Substitutions in a nanobody against a cyanobacterial DUF86 protein

The target is a DUF86 domain-containing protein from Cyanophyceae: MAFLIENYDELMALHRVVMEAKFSVEPNDPVIQGSPFVSTIANQVVEALIEMEVEKEGETSRLKWQEWRKLSPERREYQIIQAKLKSNTSWKTWNFDQQVKYVKDLASPLQVADELISNFLN

The starting nanobody, numbered sequentially along its chain, is: EVQLVESGGGLVQPGGSLRLSCAASGGTFSTGVMGWFRQAPGKEREFVAAISLSDGNTAYADSVKGRFTISADNSKNTAYLQMNSLKPEDTAVYYCAKLYPFKNDDWGQGTLVTVSS

Backbone model:
């Protein structure tokens, strides 16, 4: 049986919960940051929020969200991802595709440009 | 909070051109979304154009597509609206804005554009 959230305020609340859980400096459950299942939820919630806002307020909402989703070195989340990669190095033995996916999962719902992925993996 | 100052408004004949400028200060200009909106007397403020500062993606209202071009110069912290083939219905106060998904947008004070013979 599927679970469905259609209320905007509940989706926004879930987005905030996911962001807090993924981008905490010292999380109580460190598995959450890199979970591919949390990554799926994080992305789907943002995509749903975008669709609802575009329907109500138009395509400027899509531009706002897409700009916000871009990870950059100035963001707090960037430093947290970097710290995670430095503190647990088991990923260094994985193949390149697995490493790239891991970085993307750590960053979700933020999106990581290829040059930033290279920075994290070096 | 970003402070925005529009300039370049004025009186122009139908078919003419104007270039509006929006100078930004007090924040980061290299990221975010800049937009232009307009409000004619007795009407609601309406969207005109927007640009993503990080990648240059744009959006336009249908009424201005092909006539107006939004651009930005990050080195000058300035967004521009090039308005060509102006029509009397383009007469409005034009506002520059920096747009955010999580907080109130920052707005300029507006510049008047009048298109009249």
């Amino acid at each position: 049986m599927a679970f469905l959230i259609e209320n905007y305020d509940e989706l926004m609340a879930l987005h905030r919960v996911v962001m807090e859980a993924k981008f905490s400096v010292e999380p109580n459950d460190p598995v959450i940051q890199g979970s591919p299942f949390v990554s799926t939820i994080a992305n789907q919630v943002v995509e749903a929020l975008i669709e609802m806002e575009v329907e109500k307020e138009g395509e400027t909402s899509r531009l706002k969200w897409q700009e916000w989703r871009k990870l950059s070195p100035e963001r707090r989340e960037y430093q947290i991802i970097q710290a995670k990669l430095k503190s647990n190095t088991s990923w260094k033995t994985w193949n390149f595709d697995q490493q790239v996916k891991y970085v993307k999962d750590l960053a979700s719902p933020l999106q990581v440009a290829d040059e930033l992925i290279s920075n994290f993996l070096n | 909070e970003v402070q925005l100052v529009e300039s370049g408004g004025g009186l122009v004949q139908p078919g003419g051109s104007l270039r509006l400028s929006c100078a930004a200060s007090g924040g980061t200009f290299s990221t975010g979304v800049m937009g232009w909106f307009r409000q004619a007397p007795g009407k609601e403020r309406e969207f005109v154009a927007a640009i993503s500062l990080s990648d240059g993606n744009t959006a336009y209202a249908d009424s201005v597509k092909g006539r107006f071009t939004i651009s930005a110069d990050n080195s000058k912290n300035t967004a521009y609206l090039q308005m060509n083939s102006l029509k009397p219905e383009d007469t409005a106060v034009y506002y520059c804005a920096k747009l955010y998904p999580f907080k109130n947008d920052d707005w300029g004070q507006g510049t008047l554009v009048t298109v009249s013979s």

Every structure here is computed, and every effect on binding is inferred from those models rather than measured.

The first design, p.Val33Phe + p.Ser52Asn, is predicted to be deleterious. In the starting nanobody, Val33 in CDR1 rests against target Leu63 and Glu67, while Ser52 in CDR2 hydrogen-bonds to that glutamate. The variant cannot be placed reliably, so crowding by the larger side chains is only a possibility.

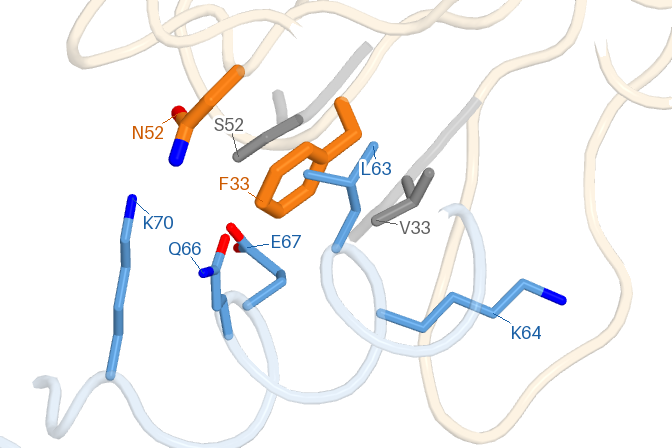
Close-up of p.Val33Phe + p.Ser52Asn with target Leu63 and Glu67, showing old side chains in gray, new ones in orange and target residues in blue. Here and below, any dashes link polar atoms that lie close in one sampled model; some don't hold up in repeat predictions, and the text doesn't count them.

Again from the start, p.Gly32Tyr + p.Pro101Asp + p.Phe102Trp is predicted to be damaging. The backbone of binder Gly32 bonds to target Glu67. In CDR3, Pro101 lies against target Lys64, Trp65 and Trp68, and Phe102 against Met12, His15 and both tryptophans. A carboxylate may be costly beside those aromatic rings, but no dependable model emerges to show it.

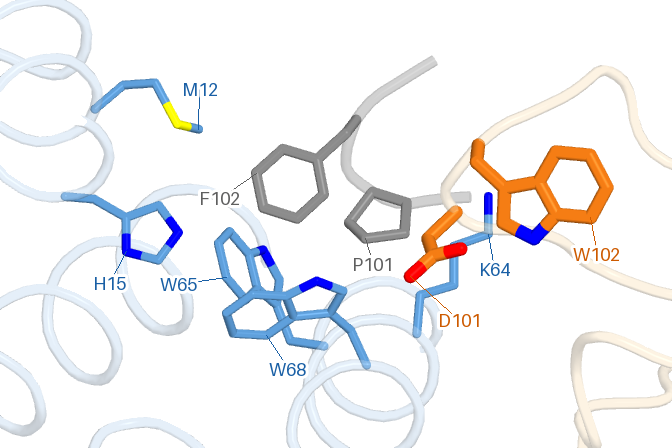
The p.Pro101Asp + p.Phe102Trp substitutions with target Met12, Lys64, Trp65 and Trp68.

The CDR3 pair p.Leu99Glu + p.Asp105Val is predicted to be deleterious. Binder Leu99 packs against target Lys64, which Asp105 only grazes. Glutamate could in principle pair with the lysine, yet the position of the nanobody becomes uncertain.

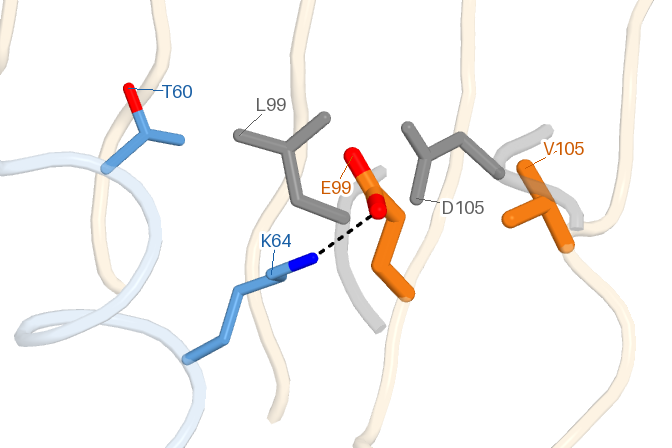
The p.Leu99Glu + p.Asp105Val substitutions with target Thr60 and Lys64.

With p.Val33Met + p.Asp105Tyr, the effect is predicted to be damaging. A long, flexible chain replaces the compact valine beside target Leu63 and Glu67, and the acid near target Lys64 becomes a ring. Without a trustworthy complex, neither can be singled out.

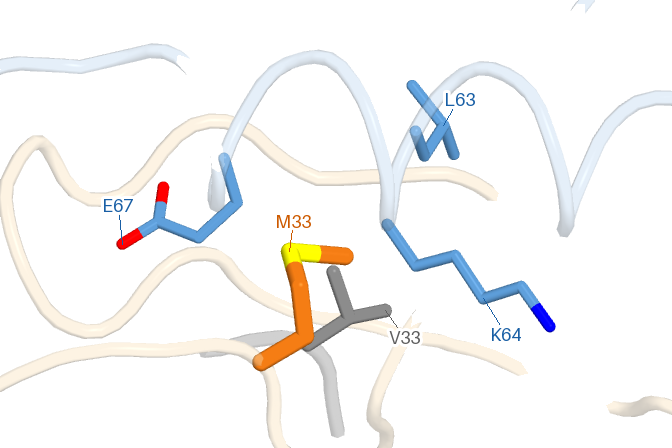
The p.Val33Met substitution with target Leu63, Lys64 and Glu67.

Next, p.Gly32Asn + p.Leu53Asp + p.Ser54Tyr is predicted to be deleterious. All three binder sites border target Glu67: Gly32 bonds through its backbone, Leu53 brushes it, and Ser54 hydrogen-bonds to it and to target Lys70. Adding an acid and losing the small hydroxyl could both hurt, although the new arrangement is unresolved.

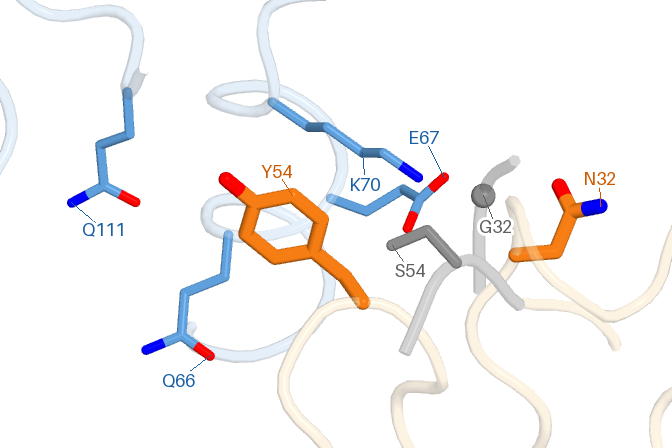
The p.Gly32Asn + p.Ser54Tyr substitutions with target Glu67 and Lys70.

The combination p.Gly32Thr + p.Ser54Gly is predicted to be damaging. Glycine at binder position 54 has no hydroxyl to offer target Glu67 or Lys70, and a branched threonine might strain the backbone at 32. No convincing binding mode is found.

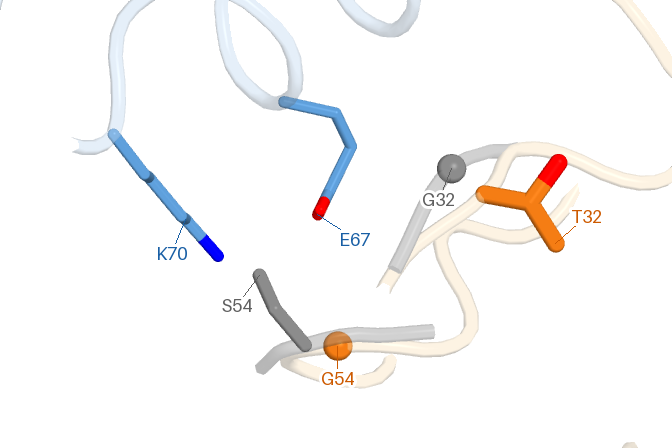
The p.Gly32Thr + p.Ser54Gly substitutions with target Glu67 and Lys70.

For p.Thr31Ile + p.Leu99Arg + p.Phe102Ile, the change is predicted to be deleterious, leaving the starting nanobody as the running best. Binder Thr31 hardly reaches target Glu67. The other substitutions put a positive charge where leucine met target Lys64 and remove the ring that lay against the target's tryptophans. Either could matter, but the placement is too uncertain to tell.

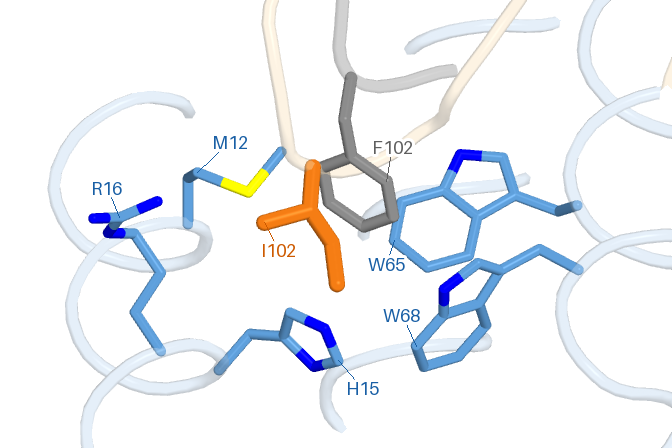
The p.Phe102Ile substitution with target Met12, His15, Trp65 and Trp68.

The design p.Ser52Leu + p.Tyr100Arg + p.Pro101Gln is predicted to be strongly beneficial and becomes the running best. Binder position 52 trades its hydrogen bond to target Glu67 for packing against Leu63 and Gln66. Arg100 only skims target Lys64, losing the backbone bond that tyrosine made, while Gln101 keeps proline's neighbours, target Lys64, Trp65 and Trp68. New nonpolar contact or a less constrained CDR3 could explain the gain, but the three effects cannot be separated.

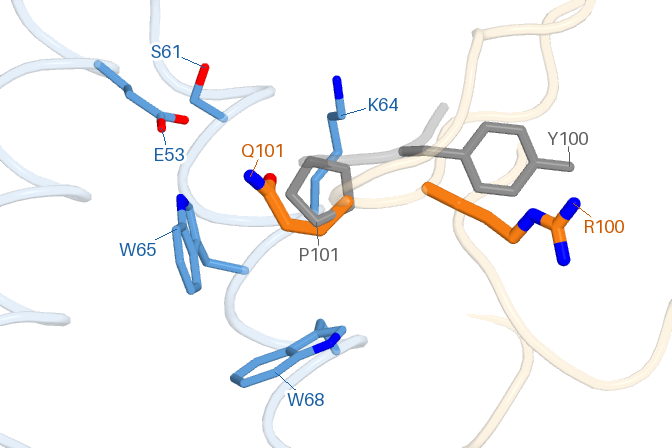
The p.Tyr100Arg + p.Pro101Gln substitutions with target Lys64, Trp65 and Trp68.

On this background, p.Leu52His + p.Arg100Lys + p.Phe102Leu is predicted to be severely damaging, and the model no longer settles on a reliable complex. A polar ring replaces the leucine against target Leu63 and Gln66, and the phenyl ring against target Met12, Trp65 and Trp68 is gone. Those seem likelier causes than the conservative swap at peripheral position 100.

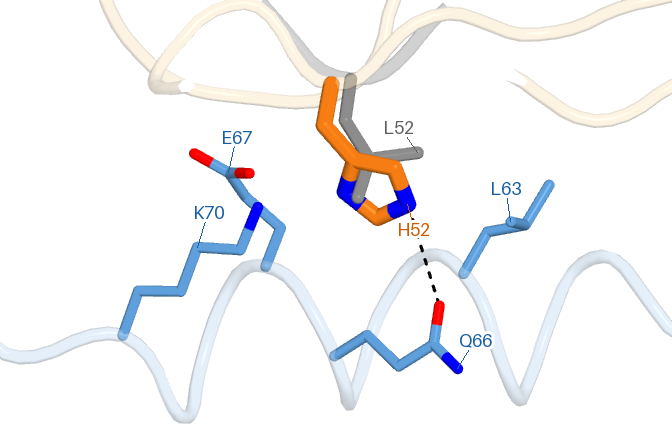
The p.Leu52His substitution with target Leu63, Gln66 and Glu67.

In CDR2, p.Leu52Thr + p.Asn57Val is predicted to be advantageous and is carried forward. Binder Thr52 retains target Leu63 but gives up Gln66, and the light contact at position 57 shifts from Gln66 to Leu63. Two compact, branched side chains may suit that leucine, but the contacts do not readily explain the gain: binder Asp105 loses a salt bridge to target Lys64, and binder Asp55 comes close to the like-charged target Glu67.

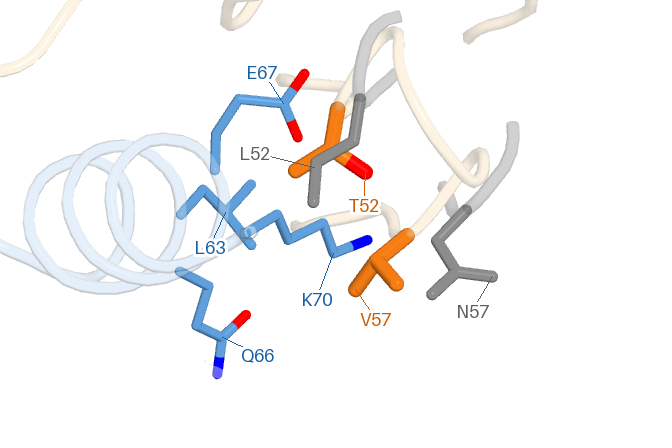
The p.Leu52Thr + p.Asn57Val substitutions with target Leu63 and Gln66.

Added to these, p.Asp55Leu + p.Arg100Ile is predicted to be beneficial, giving a new running best. Binder Asp55 had a salt bridge to target Lys70, at the price of sitting near Glu67. Leu55 instead packs against Gln66 and Lys70 and bonds to Glu67 through its backbone. Binder Thr52 now also meets Glu67 and framework Ala59 meets target Leu63, though Ser54 loses a hydrogen bond to Lys70. Since position 100 remains marginal, relief of repulsion and better packing at 55 are the likelier explanation.

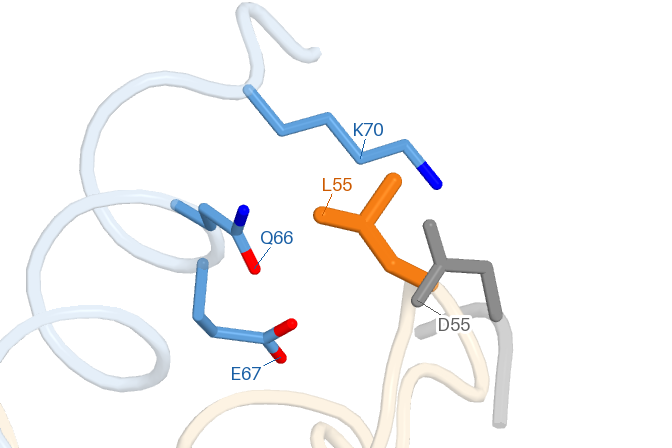
The p.Asp55Leu substitution with target Gln66, Glu67 and Lys70.

Against the new running best, p.Leu53Thr + p.Ser54Lys + p.Ile100Asp is predicted to be highly deleterious. Binder Thr53 gains a hydrogen bond to target Glu67, but Lys54 loses serine's side-chain bond to that residue and its backbone bond to target Lys70, lying against both instead. Asp100 scarcely contacts target Lys64. A small hydroxyl probably fits position 54 better than a long cation beside another lysine.

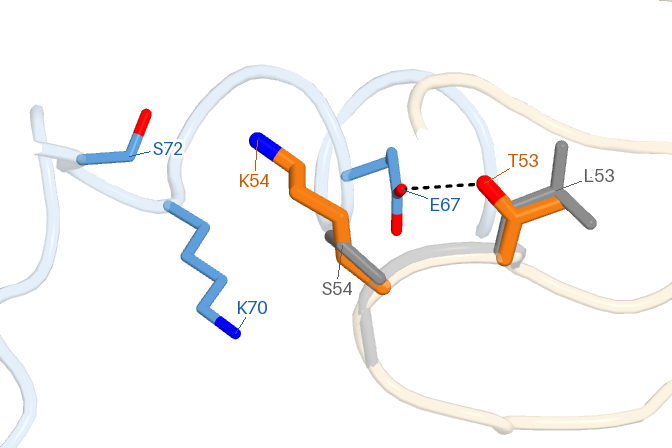
The p.Leu53Thr + p.Ser54Lys substitutions with target Glu67 and Lys70.

In CDR1, p.Thr31Ser + p.Val33Pro is predicted to be very damaging. Binder Ser31 has no lasting contact, while Pro33 adds target Glu67 to valine's partners, Leu63 and Lys64. Binder Gly32 and Leu55 lose their backbone bonds to Glu67, and Thr52 its packing there. New contacts from binder Leu53, Ser54 and Asp105, including a salt bridge to Lys64, apparently do not compensate for the rearrangement.

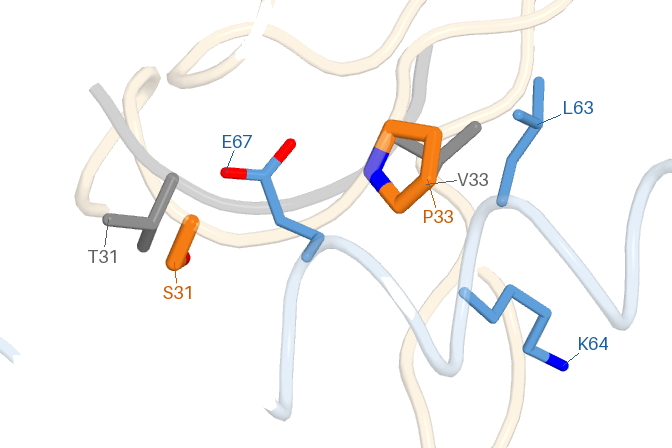
The p.Thr31Ser + p.Val33Pro substitutions with target Leu63, Lys64 and Glu67.

The design p.Thr31Arg + p.Leu53Ala + p.Gln101Leu is predicted to be deleterious. Binder positions 31 and 53 stay at the fringe of target Glu67, with the arginine also grazing target Arg75, and Leu101 keeps glutamine's partners. The losses lie elsewhere: binder Phe102 leaves target Trp68, and Leu55 loses its backbone bond to Glu67. Leucine at 101 may displace its neighbour, though this is not isolated.

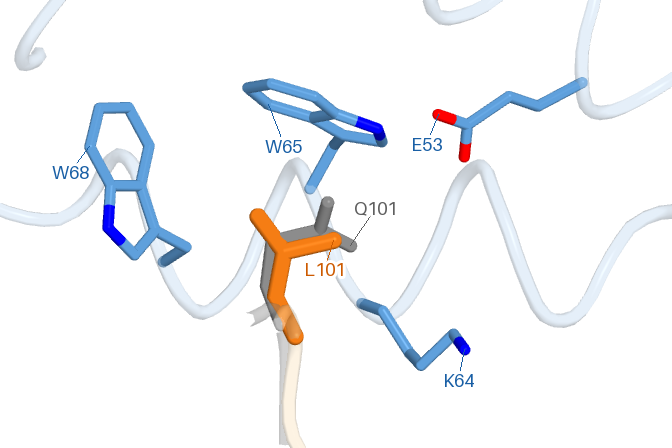
The p.Gln101Leu substitution with target Lys64, Trp65 and Trp68.

Back in CDR1, p.Thr31Ser + p.Gly32Phe is predicted to be damaging. Binder Phe32 preserves the backbone bond to target Glu67 and Ser31 adds one, but Leu55 loses its own. The ring finds no packing partner, and the bonding around the glutamate seems merely redistributed.

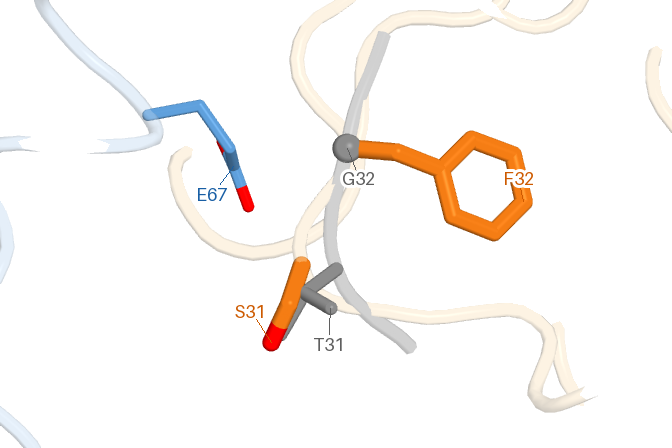
The p.Thr31Ser + p.Gly32Phe substitutions with target Glu67.

Together, p.Gly32Gln + p.Leu55Phe + p.Leu99Phe are predicted to be strongly deleterious. Binder positions 32 and 55 both lose their backbone bonds to target Glu67, although Phe55 still covers Gln66 and Lys70. Phe99 keeps target Lys64 but not Thr60, which binder Phe37 picks up, and binder Ala59 parts from target Leu63. The added bulk plausibly shifts the nanobody out of its close fit.

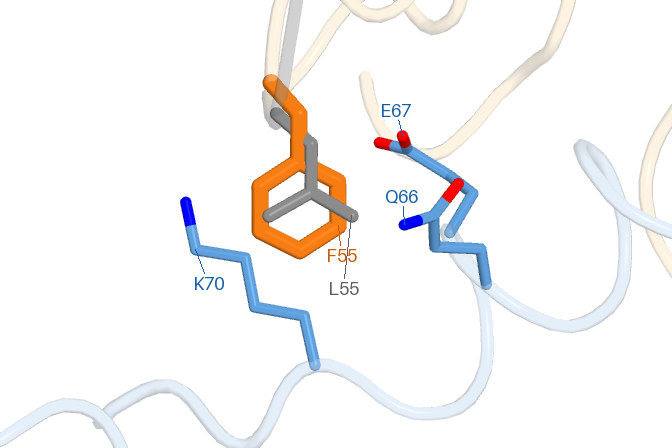
The p.Leu55Phe substitution with target Gln66, Glu67 and Lys70.

Restoring the original CDR2 with p.Thr52Ser + p.Leu55Asp + p.Val57Asn is predicted to be damaging. Binder Ser52 again hydrogen-bonds to target Glu67, Ser54 regains its bond to Lys70, and Asp55 recovers its salt bridge, while position 57 stays peripheral. However, Asp55 again faces Glu67 with like charge and no backbone bond, and binder positions 52 and 59 lose target Leu63. The recovered polar contacts appear to be worth less than what they displace.

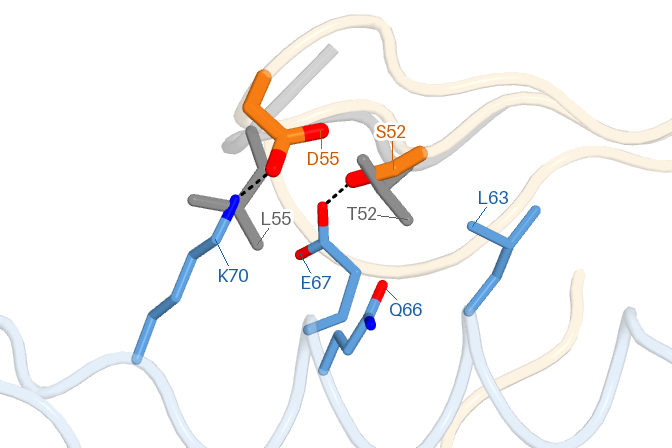
The p.Thr52Ser + p.Leu55Asp substitutions with target Leu63, Glu67 and Lys70.

With p.Leu55Asp + p.Ile100Tyr + p.Gln101Leu, the result is predicted to be severely deleterious. Binder Tyr100 regains its backbone bond to target Lys64, Ser54 its bond to Lys70, and Leu101 keeps the usual partners. Asp55 again exchanges leucine's contacts for a salt bridge to Lys70 and proximity to Glu67. That repulsion probably contributes, but the contacts leave the size of the drop unexplained.

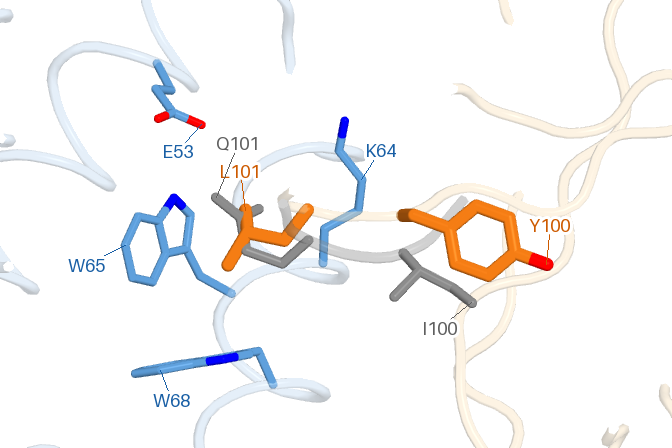
The p.Ile100Tyr + p.Gln101Leu substitutions with target Lys64, Trp65 and Trp68.

The pair p.Thr52Val + p.Gln101Tyr is predicted to be highly damaging, with no credible placement on the target. Valine keeps the shape of binder Thr52 but lacks its hydroxyl beside target Glu67, and tyrosine may be too large for the space by target Lys64, Trp65 and Trp68. Because nonpolar leucine was accommodated at 52, the tyrosine is the stronger suspect.

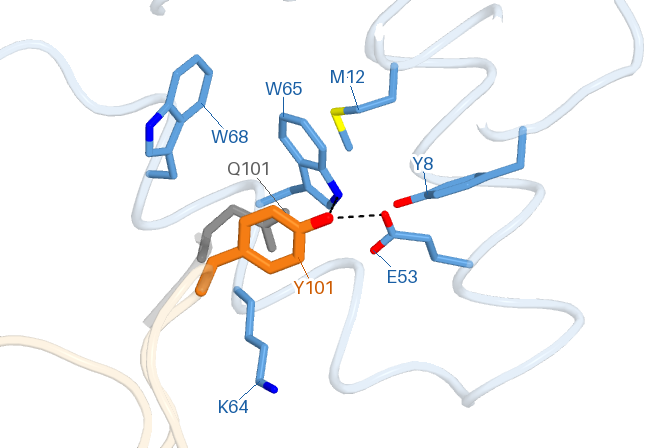
The p.Gln101Tyr substitution with target Lys64, Trp65 and Trp68.

The best design overall carries p.Ser52Thr + p.Asp55Leu + p.Asn57Val + p.Tyr100Ile + p.Pro101Gln. It is predicted to bind far better than the start, with a confidently modelled interface.

Its sequence is: EVQLVESGGGLVQPGGSLRLSCAASGGTFSTGVMGWFRQAPGKEREFVAAITLSLGVTAYADSVKGRFTISADNSKNTAYLQMNSLKPEDTAVYYCAKLIQFKNDDWGQGTLVTVSS

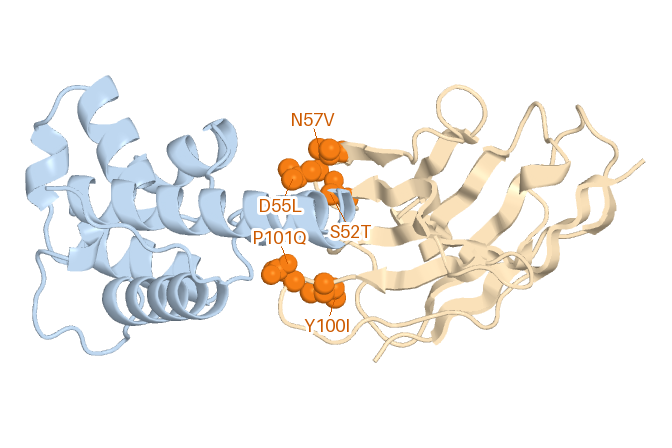
The final complex, with the target pale blue, the binder pale orange and side chains that differ from the start as orange spheres.

The predictions favor a binder that follows the target helix from Thr60 to Trp68 and reaches Lys70 in the loop beyond. Target Glu67 is best met by neutral hydrogen bonds, from the backbones of binder Gly32, Ser54 and Leu55 and the hydroxyl of Ser54. Target Leu63 suits the compact binder residues Val33, Thr52 and Ala59, while Gln66 and Lys70 suit an aliphatic side chain at 55. Binder Phe47 and Leu99 cover target Thr60, with Leu99 also against Lys64. The patch around the target's tryptophans favors glutamine at 101 and phenylalanine at 102, which also reaches Met12. Binder positions 57 and 100 contribute little direct contact.

The models argue against an acid at 55, even with its salt bridge, against extra bulk at 32, 33, 54 and 99, and against disturbing the backbone bonds to Glu67. Since the substitutions always came in combination, these are tendencies rather than isolated effects.